# Side-chain choices in a nanobody against FliS

The starting design was a nanobody modelled against a helical surface of FliS, a flagellar secretion chaperone from Chromatiales.

Target: MRANPYAQYQSIDLEAKVESASPHGLIGMLYEGFLTRVAQAKAAMLAGNFEQKGINVTKAHNILGGLKDGLNPEHSPELAERLGELYDYCQRRLLDASAQRDAEGFDEVASLIRDIKEAWDAIEPEVAQMAQAS

Starting nanobody: EVQLVESGGGLVQAGGSLRLSCAASGFPFEFSKLGWYRQAPGKQRVVVASISFLGTTEYPDSVKGRFTISRDNAKNTVYLQMNSLKPEDTAVYYCAKRKYSSSDKYHWGQGTQVTVSS

Folding the sequences together gives this model.
């Protein structure tokens, strides 16, 4: 599978931008995409649009799946294990929050991923790629 | 509900050391970023240490090299080791966790007083 989970949403011009992103930059875009999808799911749920909530929850869940599949334990097995545990937890919490219509659960998973994105954006790209390489 | 309970404050002579503890509950502690803040009399509350889910730490220059934040995920506890204490370190120290719904709002503990005498 190509390491571009957003290809189906992009024009030719936007495709060139994503294809030129570094592996570190691509992971940052996945974190941002996840945060966007969770925010859209929460807004849809609060507006009573449960169909759009479900669509965005599925897309957010798939982004976490892609992040898990991209983990590389070879160089940093403890870091890869810890990130995998976080992504697993966030997937479970996201589905439970959606099923229970629990807005706080959406806020919880968004907060956890935002904390990691902040740390990811601050790390030198070569170091960050050791655990999250695809 | 989020609960944060600080302990370990007290009176200490300049040059001395103290270790603060914060017992936490009501959130997924092992995945959370945690911090220590302090508020001196008449001043704003400011960060003195933070620790990420992965153990990465950050400190302002005023305490770097003297303060060490650490976490014990098995005990849901975060610590602040304060060495080479100065009278300027006198403050109420707070354990903090960012609120889920806000980038700039925090859950705070009750605080623990640290007083450094000259």
């Amino acid at each position: 599978m190509r390491a571009n989970p957003y290809a189906q949403y992009q024009s030719i011009d936007l495709e060139a931008k994503v294809e030129s992103a570094s592996p570190h930059g691509l992971i940052g875009m996945l974190y941002e995409g996840f945060l966007t999808r969770v925010a859209q799911a929460k807004a849809a749920m609060l507006a009573g649009n449960f169909e759009q909530k479900g669509i965005n929850v599925t897309k957010a869940h798939n982004i976490l799946g892609g992040l898990k599949d991209g983990l590389n334990p070879e160089h940093s097995p403890e870091l890869a294990e810890r990130l995998g545990e976080l992504y697993d937890y966030c997937q479970r919490r996201l589905l439970d929050a959606s099923a229970q219509r629990d807005a706080e659960g959406f806020d919880e998973v968004a907060s956890l991923i935002r904390d990691i994105k902040e740390a990811w954006d601050a790390i030198e790209p070569e170091v960050a790629q050791m655990a999250q390489a695809s | 509900e989020v609960q944060l309970v600080e302990s370990g404050g007290g009176l200490v002579q300049a040059g001395g050391s103290l270790r603060l503890s914060c017992a936490a509950s009501g959130f997924p502690f092992e995945f959370s970023k945690l911090g220590w803040y302090r508020q001196a009399p008449g001043k704003q509350r400011v960060v003195v240490a933070s620790i990420s889910f992965l153990g990465t730490t950050e400190y302002p220059d005023s305490v770097k090299g003297r303060f060490t934040i650490s976490r014990d995920n098995a005990k849901n506890t975060v610590y602040l080791q304060m060495n080479s204490l100065k009278p300027e370190d006198t403050a109420v120290y707070y354990c903090a966790k960012r609120k889920y719904s806000s980038s700039d709002k925090y859950h705070w503990g009750q605080g623990t007083q640290v007083t450094v005498s000259s």

Numbering is sequential along each chain rather than by an antibody scheme. The nanobody's F31 (CDR1) and F53 (CDR2) covered a hydrophobic patch formed by target L83, L86, L112 and I116. In CDR3, R98 made salt bridges to target D115 and E118, while Y100 lay along the same helix. All structures and binding effects described here were computed, and none has been tested experimentally.

## 1. E30W and S101N

E30 in CDR1 made a backbone hydrogen bond to target R82, and S101 in CDR3 grazed target D107. The double mutation was predicted to destabilize the complex severely, so the starting design remained the template, the best design so far. No reliable pose emerged to show which change was responsible.

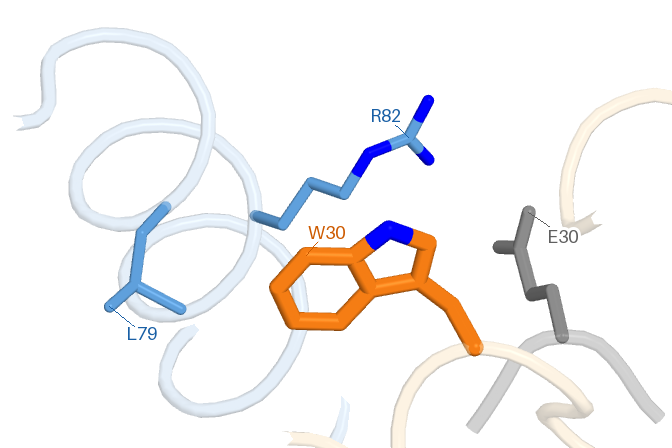
E30W is shown with the old side chain in gray, the new one in orange, and target L79 and R82 in blue. Here and below, any dashes link polar atoms that lie close in one sampled model; the text counts only contacts that most of the models share.

## 2. L54T

L54 in CDR2 rested against target L79. Threonine was predicted to be tolerated, without a clear gain, and was not kept. It still reached L79, suggesting that this contact did not need a full leucine.

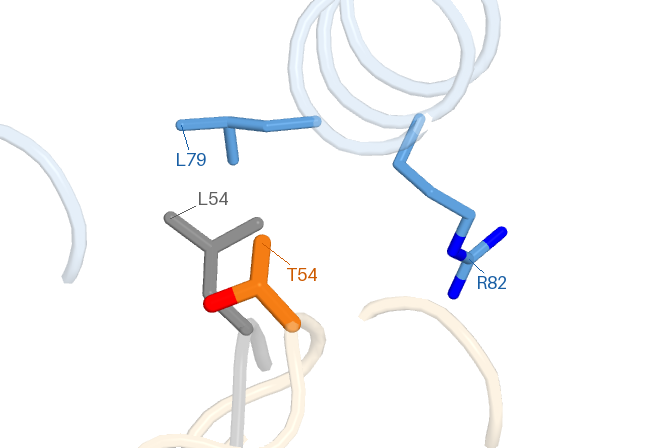
L54T is shown beside target L79 and R82.

## 3. P28D

P28 in CDR1 sat against target Y89 and E108. Aspartate brought a large predicted loss and was dropped. The variant could not be placed with confidence, although repulsion between the new carboxylate and E108 is a plausible cause.

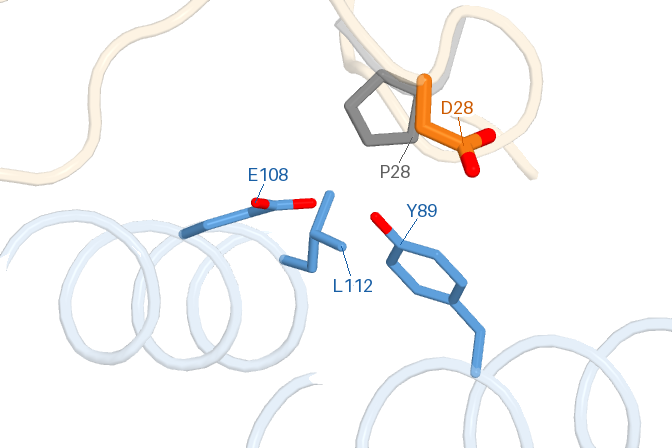
P28D is superimposed on the template's pose, with target Y89, E108 and L112.

## 4. S101G

The binder's S101 made only glancing contact with target D107. Glycine was predicted to stabilize the complex, and this variant became the template. G101 formed a backbone hydrogen bond to target S111, while binder R98 lost its salt bridge to target E118. Removing the serine side chain may have let the loop settle differently against the helix.

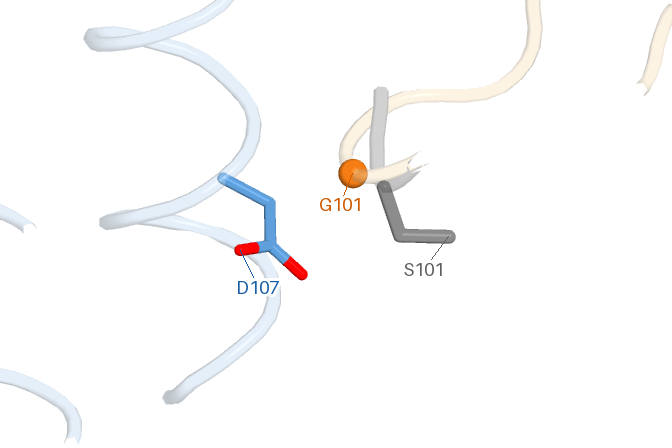
S101G is shown near target D107.

## 5. S32R and L34M

In CDR1, S32 brushed target L112, and L34 had no persistent target contact. Together the mutations were predicted to be highly damaging, and neither was kept.

R32 lay against target S111 and L112, hydrogen-bonded to S111 and formed a salt bridge with D115. Binder K33 gained bonds to target D115 and E118, and R98 recovered its E118 bridge. However, binder F31 lost target Y89, and Y100 lost target E108 and S111. The new polar interactions may not have repaid the disrupted aromatic packing.

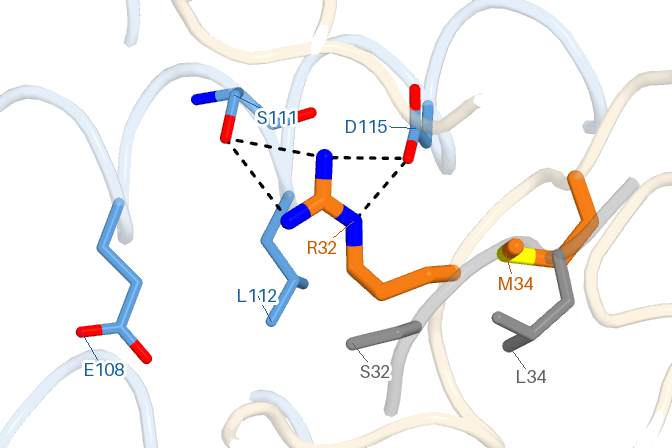
S32R and L34M are shown with target E108, S111, L112 and D115.

## 6. S32N and E58N

Binder S32 lightly touched target L112, while E58 in CDR2 had no steady partner on FliS. The pair was expected to enhance affinity, and both mutations entered the template. N32 still only skimmed L112 and N58 made no lasting contact, so the contacts did not explain the gain.

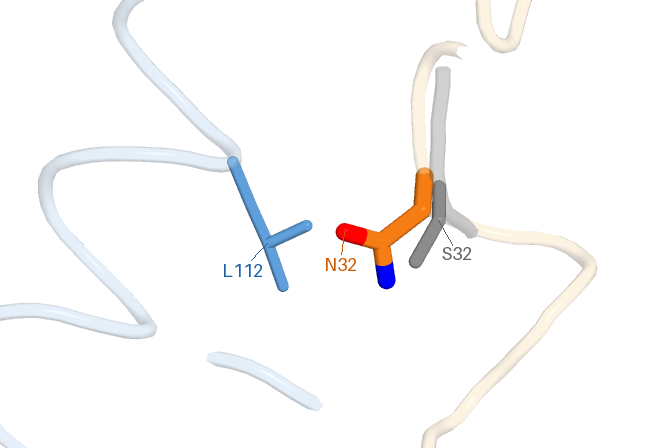
S32N is shown next to target L112.

## 7. F53D and L54M

Binder F53 packed against target R82, L83, L86 and I116, with a backbone hydrogen bond to R82. In this template, its neighbor L54 reached target L79, L83 and I116. The variant was expected to reduce affinity and was set aside. D53 scarcely reached R82 and I116, M54 lost I116, and binder K33 came away from target D115. Placing a short, charged group on a hydrophobic patch was the likelier cause, though it was not tested alone.

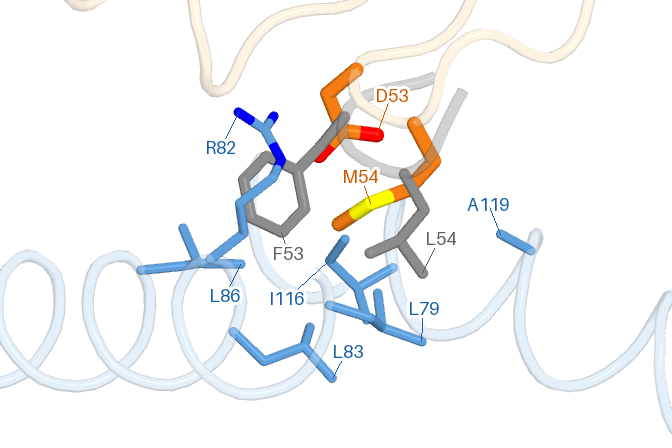
F53D and L54M are shown with target L79, R82, L83, L86, I116 and A119.

## 8. F31S and F53W

Binder F31 contacted target E85, L86, Y89 and L112, sharing L86 with binder F53. Replacing both rings gave a large predicted loss, leaving the template unchanged. There was no dependable pose. Serine may have left a gap, or tryptophan may have crowded its site.

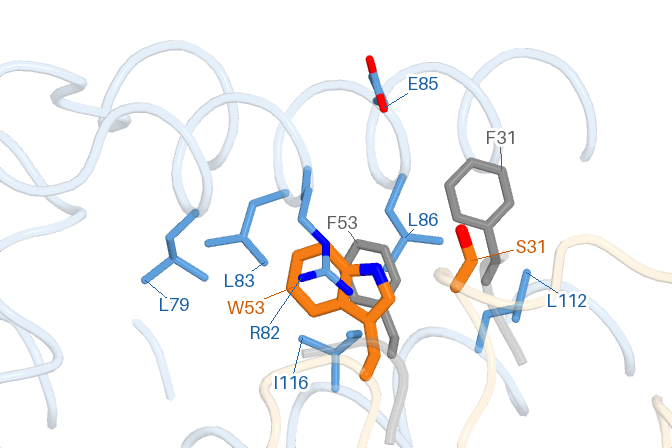
F31S and F53W are shown among target L79, R82, L83, E85, L86, L112 and I116.

## 9. F31Y and Y100M

Binder F31 occupied the site around target L86 and L112, and Y100 spanned target D107, E108 and S111. These mutations were predicted to destabilize the complex strongly and were discarded. Y31 retained the phenylalanine's partners, whereas M100 kept only E108. Reduced CDR3 packing could account for the loss, but so could the cost of burying the new hydroxyl.

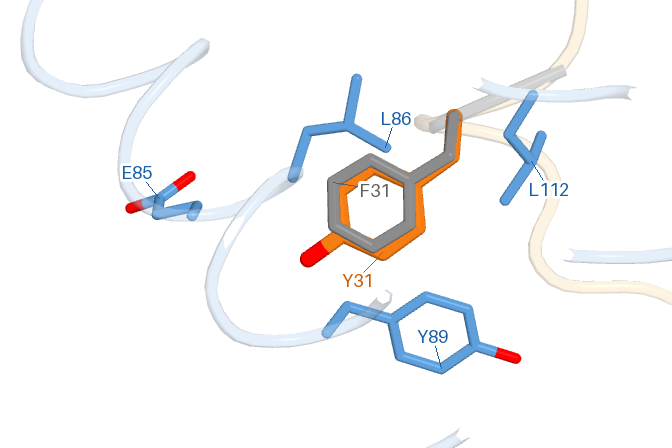
F31Y is shown against target E85, L86, Y89 and L112.

## 10. G101K

Binder G101 made its backbone hydrogen bond to target S111. Lysine was predicted to be roughly neutral, so glycine stayed. K101 lacked that bond but leaned on target D107, perhaps an even trade. Evidently neither the bond nor glycine's flexibility was indispensable.

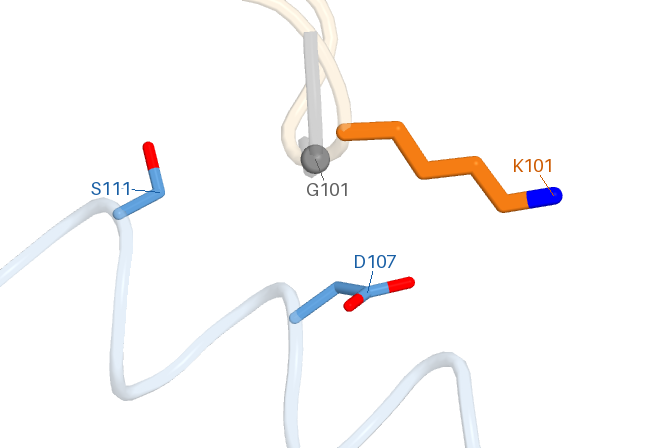
G101K is shown with target D107 and S111.

## 11. F31V and Y100N

The binder's F31 ring reached target E85, L86, Y89 and L112, while Y100 covered target D107, E108 and S111. The smaller residues were expected to reduce affinity sharply and were not adopted. V31 held only the two leucines, and N100 lost S111 while gaining a hydrogen bond to target E104. That bond probably could not replace the packing of two rings.

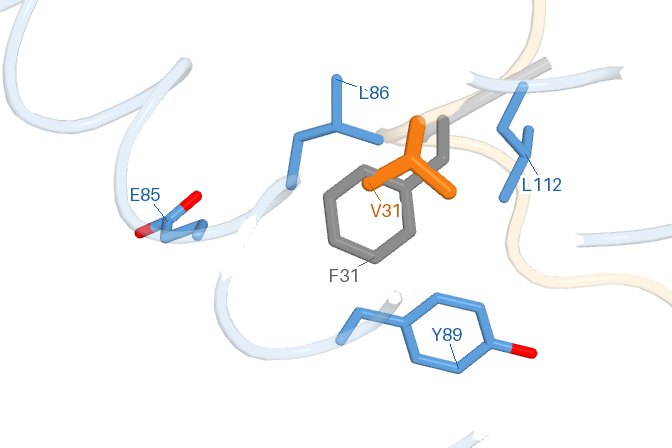
F31V is shown facing target E85, L86, Y89 and L112.

## 12. F31P and S52G

Binder F31 again started from its site between target E85, L86, Y89 and L112, and S52 in CDR2 just reached target A119. The combination was predicted to be very damaging, and the template stood. Like valine, P31 lost E85 and Y89, while G52 had no stable contact. The missing aromatic surface is a likely cause, although either mutation could also have altered its loop's conformation.

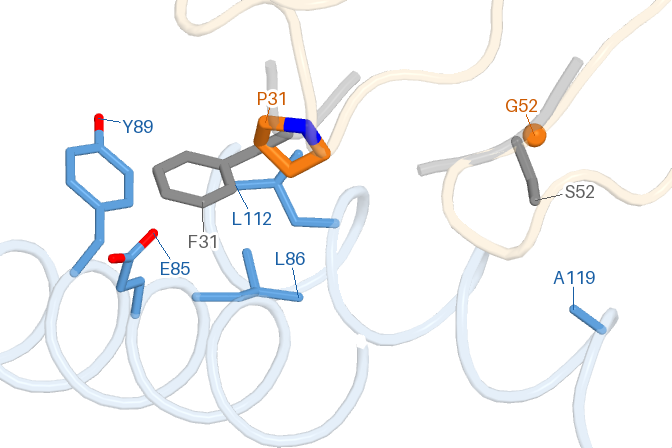
F31P and S52G are shown with target E85, L86, Y89, L112 and A119.

## 13. P28S and L54S

In this template, binder P28 touched target Y89, and L54 met target L79, L83 and I116. The two serines were predicted to be advantageous and were carried forward. S28 kept Y89 and added a hydrogen bond to target E108. S54 only grazed target L79 and R82, and binder K33 lost its contact with target D115. The new bond may have outweighed the lost packing, but neither serine was tested alone.

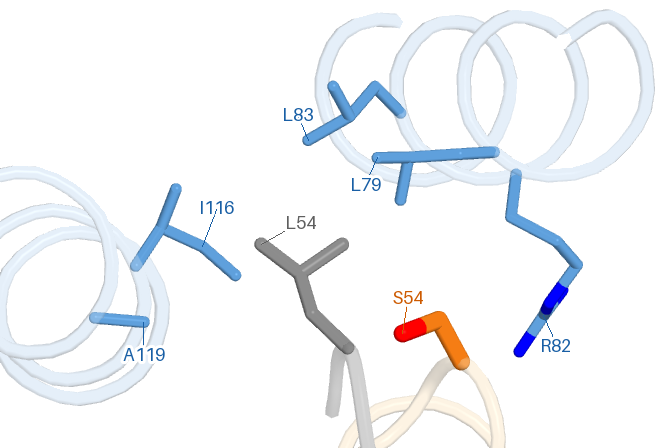
L54S is shown near target L79, R82, L83, I116 and A119.

## 14. E30R and S54T

Binder E30 made a backbone hydrogen bond to target R82, and S54 sat loosely by target L79 and R82. The result was a predicted loss, so both mutations were dropped. R30 formed a salt bridge with target E85 and T54 contacted L79, but both binder positions 30 and 53 lost their backbone bonds to R82. Since threonine had been tolerated at 54 earlier, the arginine is the stronger suspect, perhaps displacing the similarly charged R82.

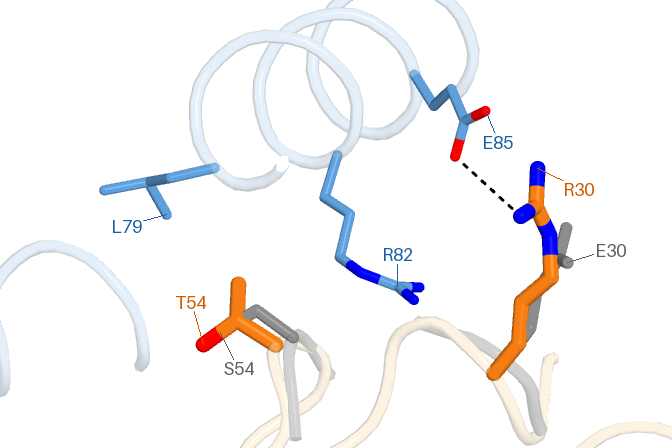
E30R and S54T are shown with target L79, R82 and E85.

## 15. F53L

Binder F53 nestled among target R82, L83, L86 and I116. Leucine alone was predicted to destabilize the complex greatly and was rejected. No trustworthy pose remained, which suggests that the site needed the ring's size and shape as well as its hydrophobicity.

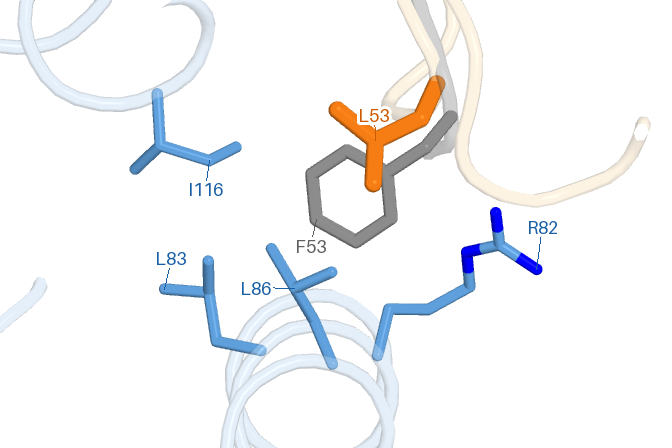
F53L is shown amid target R82, L83, L86 and I116.

## The resulting design and what FliS favors

Variant 13 was the best overall, carrying P28S, S32N, L54S, E58N and S101G. It had a confidently modelled interface and a large predicted gain over the start.

Final nanobody: EVQLVESGGGLVQAGGSLRLSCAASGFSFEFNKLGWYRQAPGKQRVVVASISFSGTTNYPDSVKGRFTISRDNAKNTVYLQMNSLKPEDTAVYYCAKRKYGSSDKYHWGQGTQVTVSS

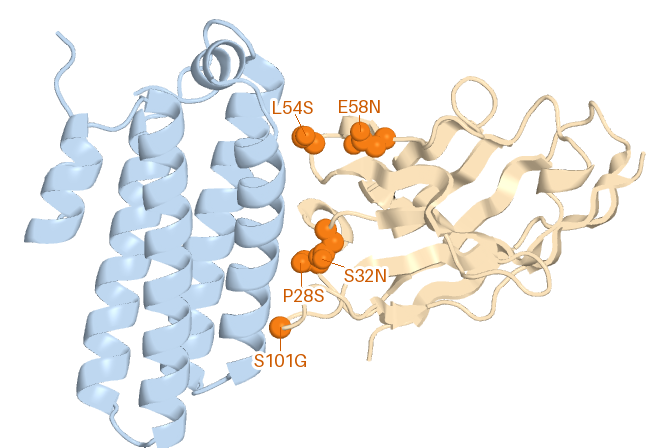
The final complex is shown with FliS in pale blue, the nanobody in pale orange, and side chains that differ from the start as orange spheres.

The predictions favor phenylalanines at binder positions 31 and 53 over the hydrophobic patch, and tyrosine at 100 along target D107, E108 and S111. The evidence is most direct for F53, since the other two were changed only in double mutants. Around these rings, the favored design has backbone hydrogen bonds from E30 and F53 to target R82, and salt bridges from R98 to target D115 and E118.

The margins appear more permissive. Serine at binder position 28 can bond to target E108, position 54 accepts small polar residues, and 101 accepts glycine or lysine. The predictions argue against replacing the aromatics, putting an acid beside target E108, or introducing arginine at 30 or 32, where new salt bridges came with the loss of existing contacts.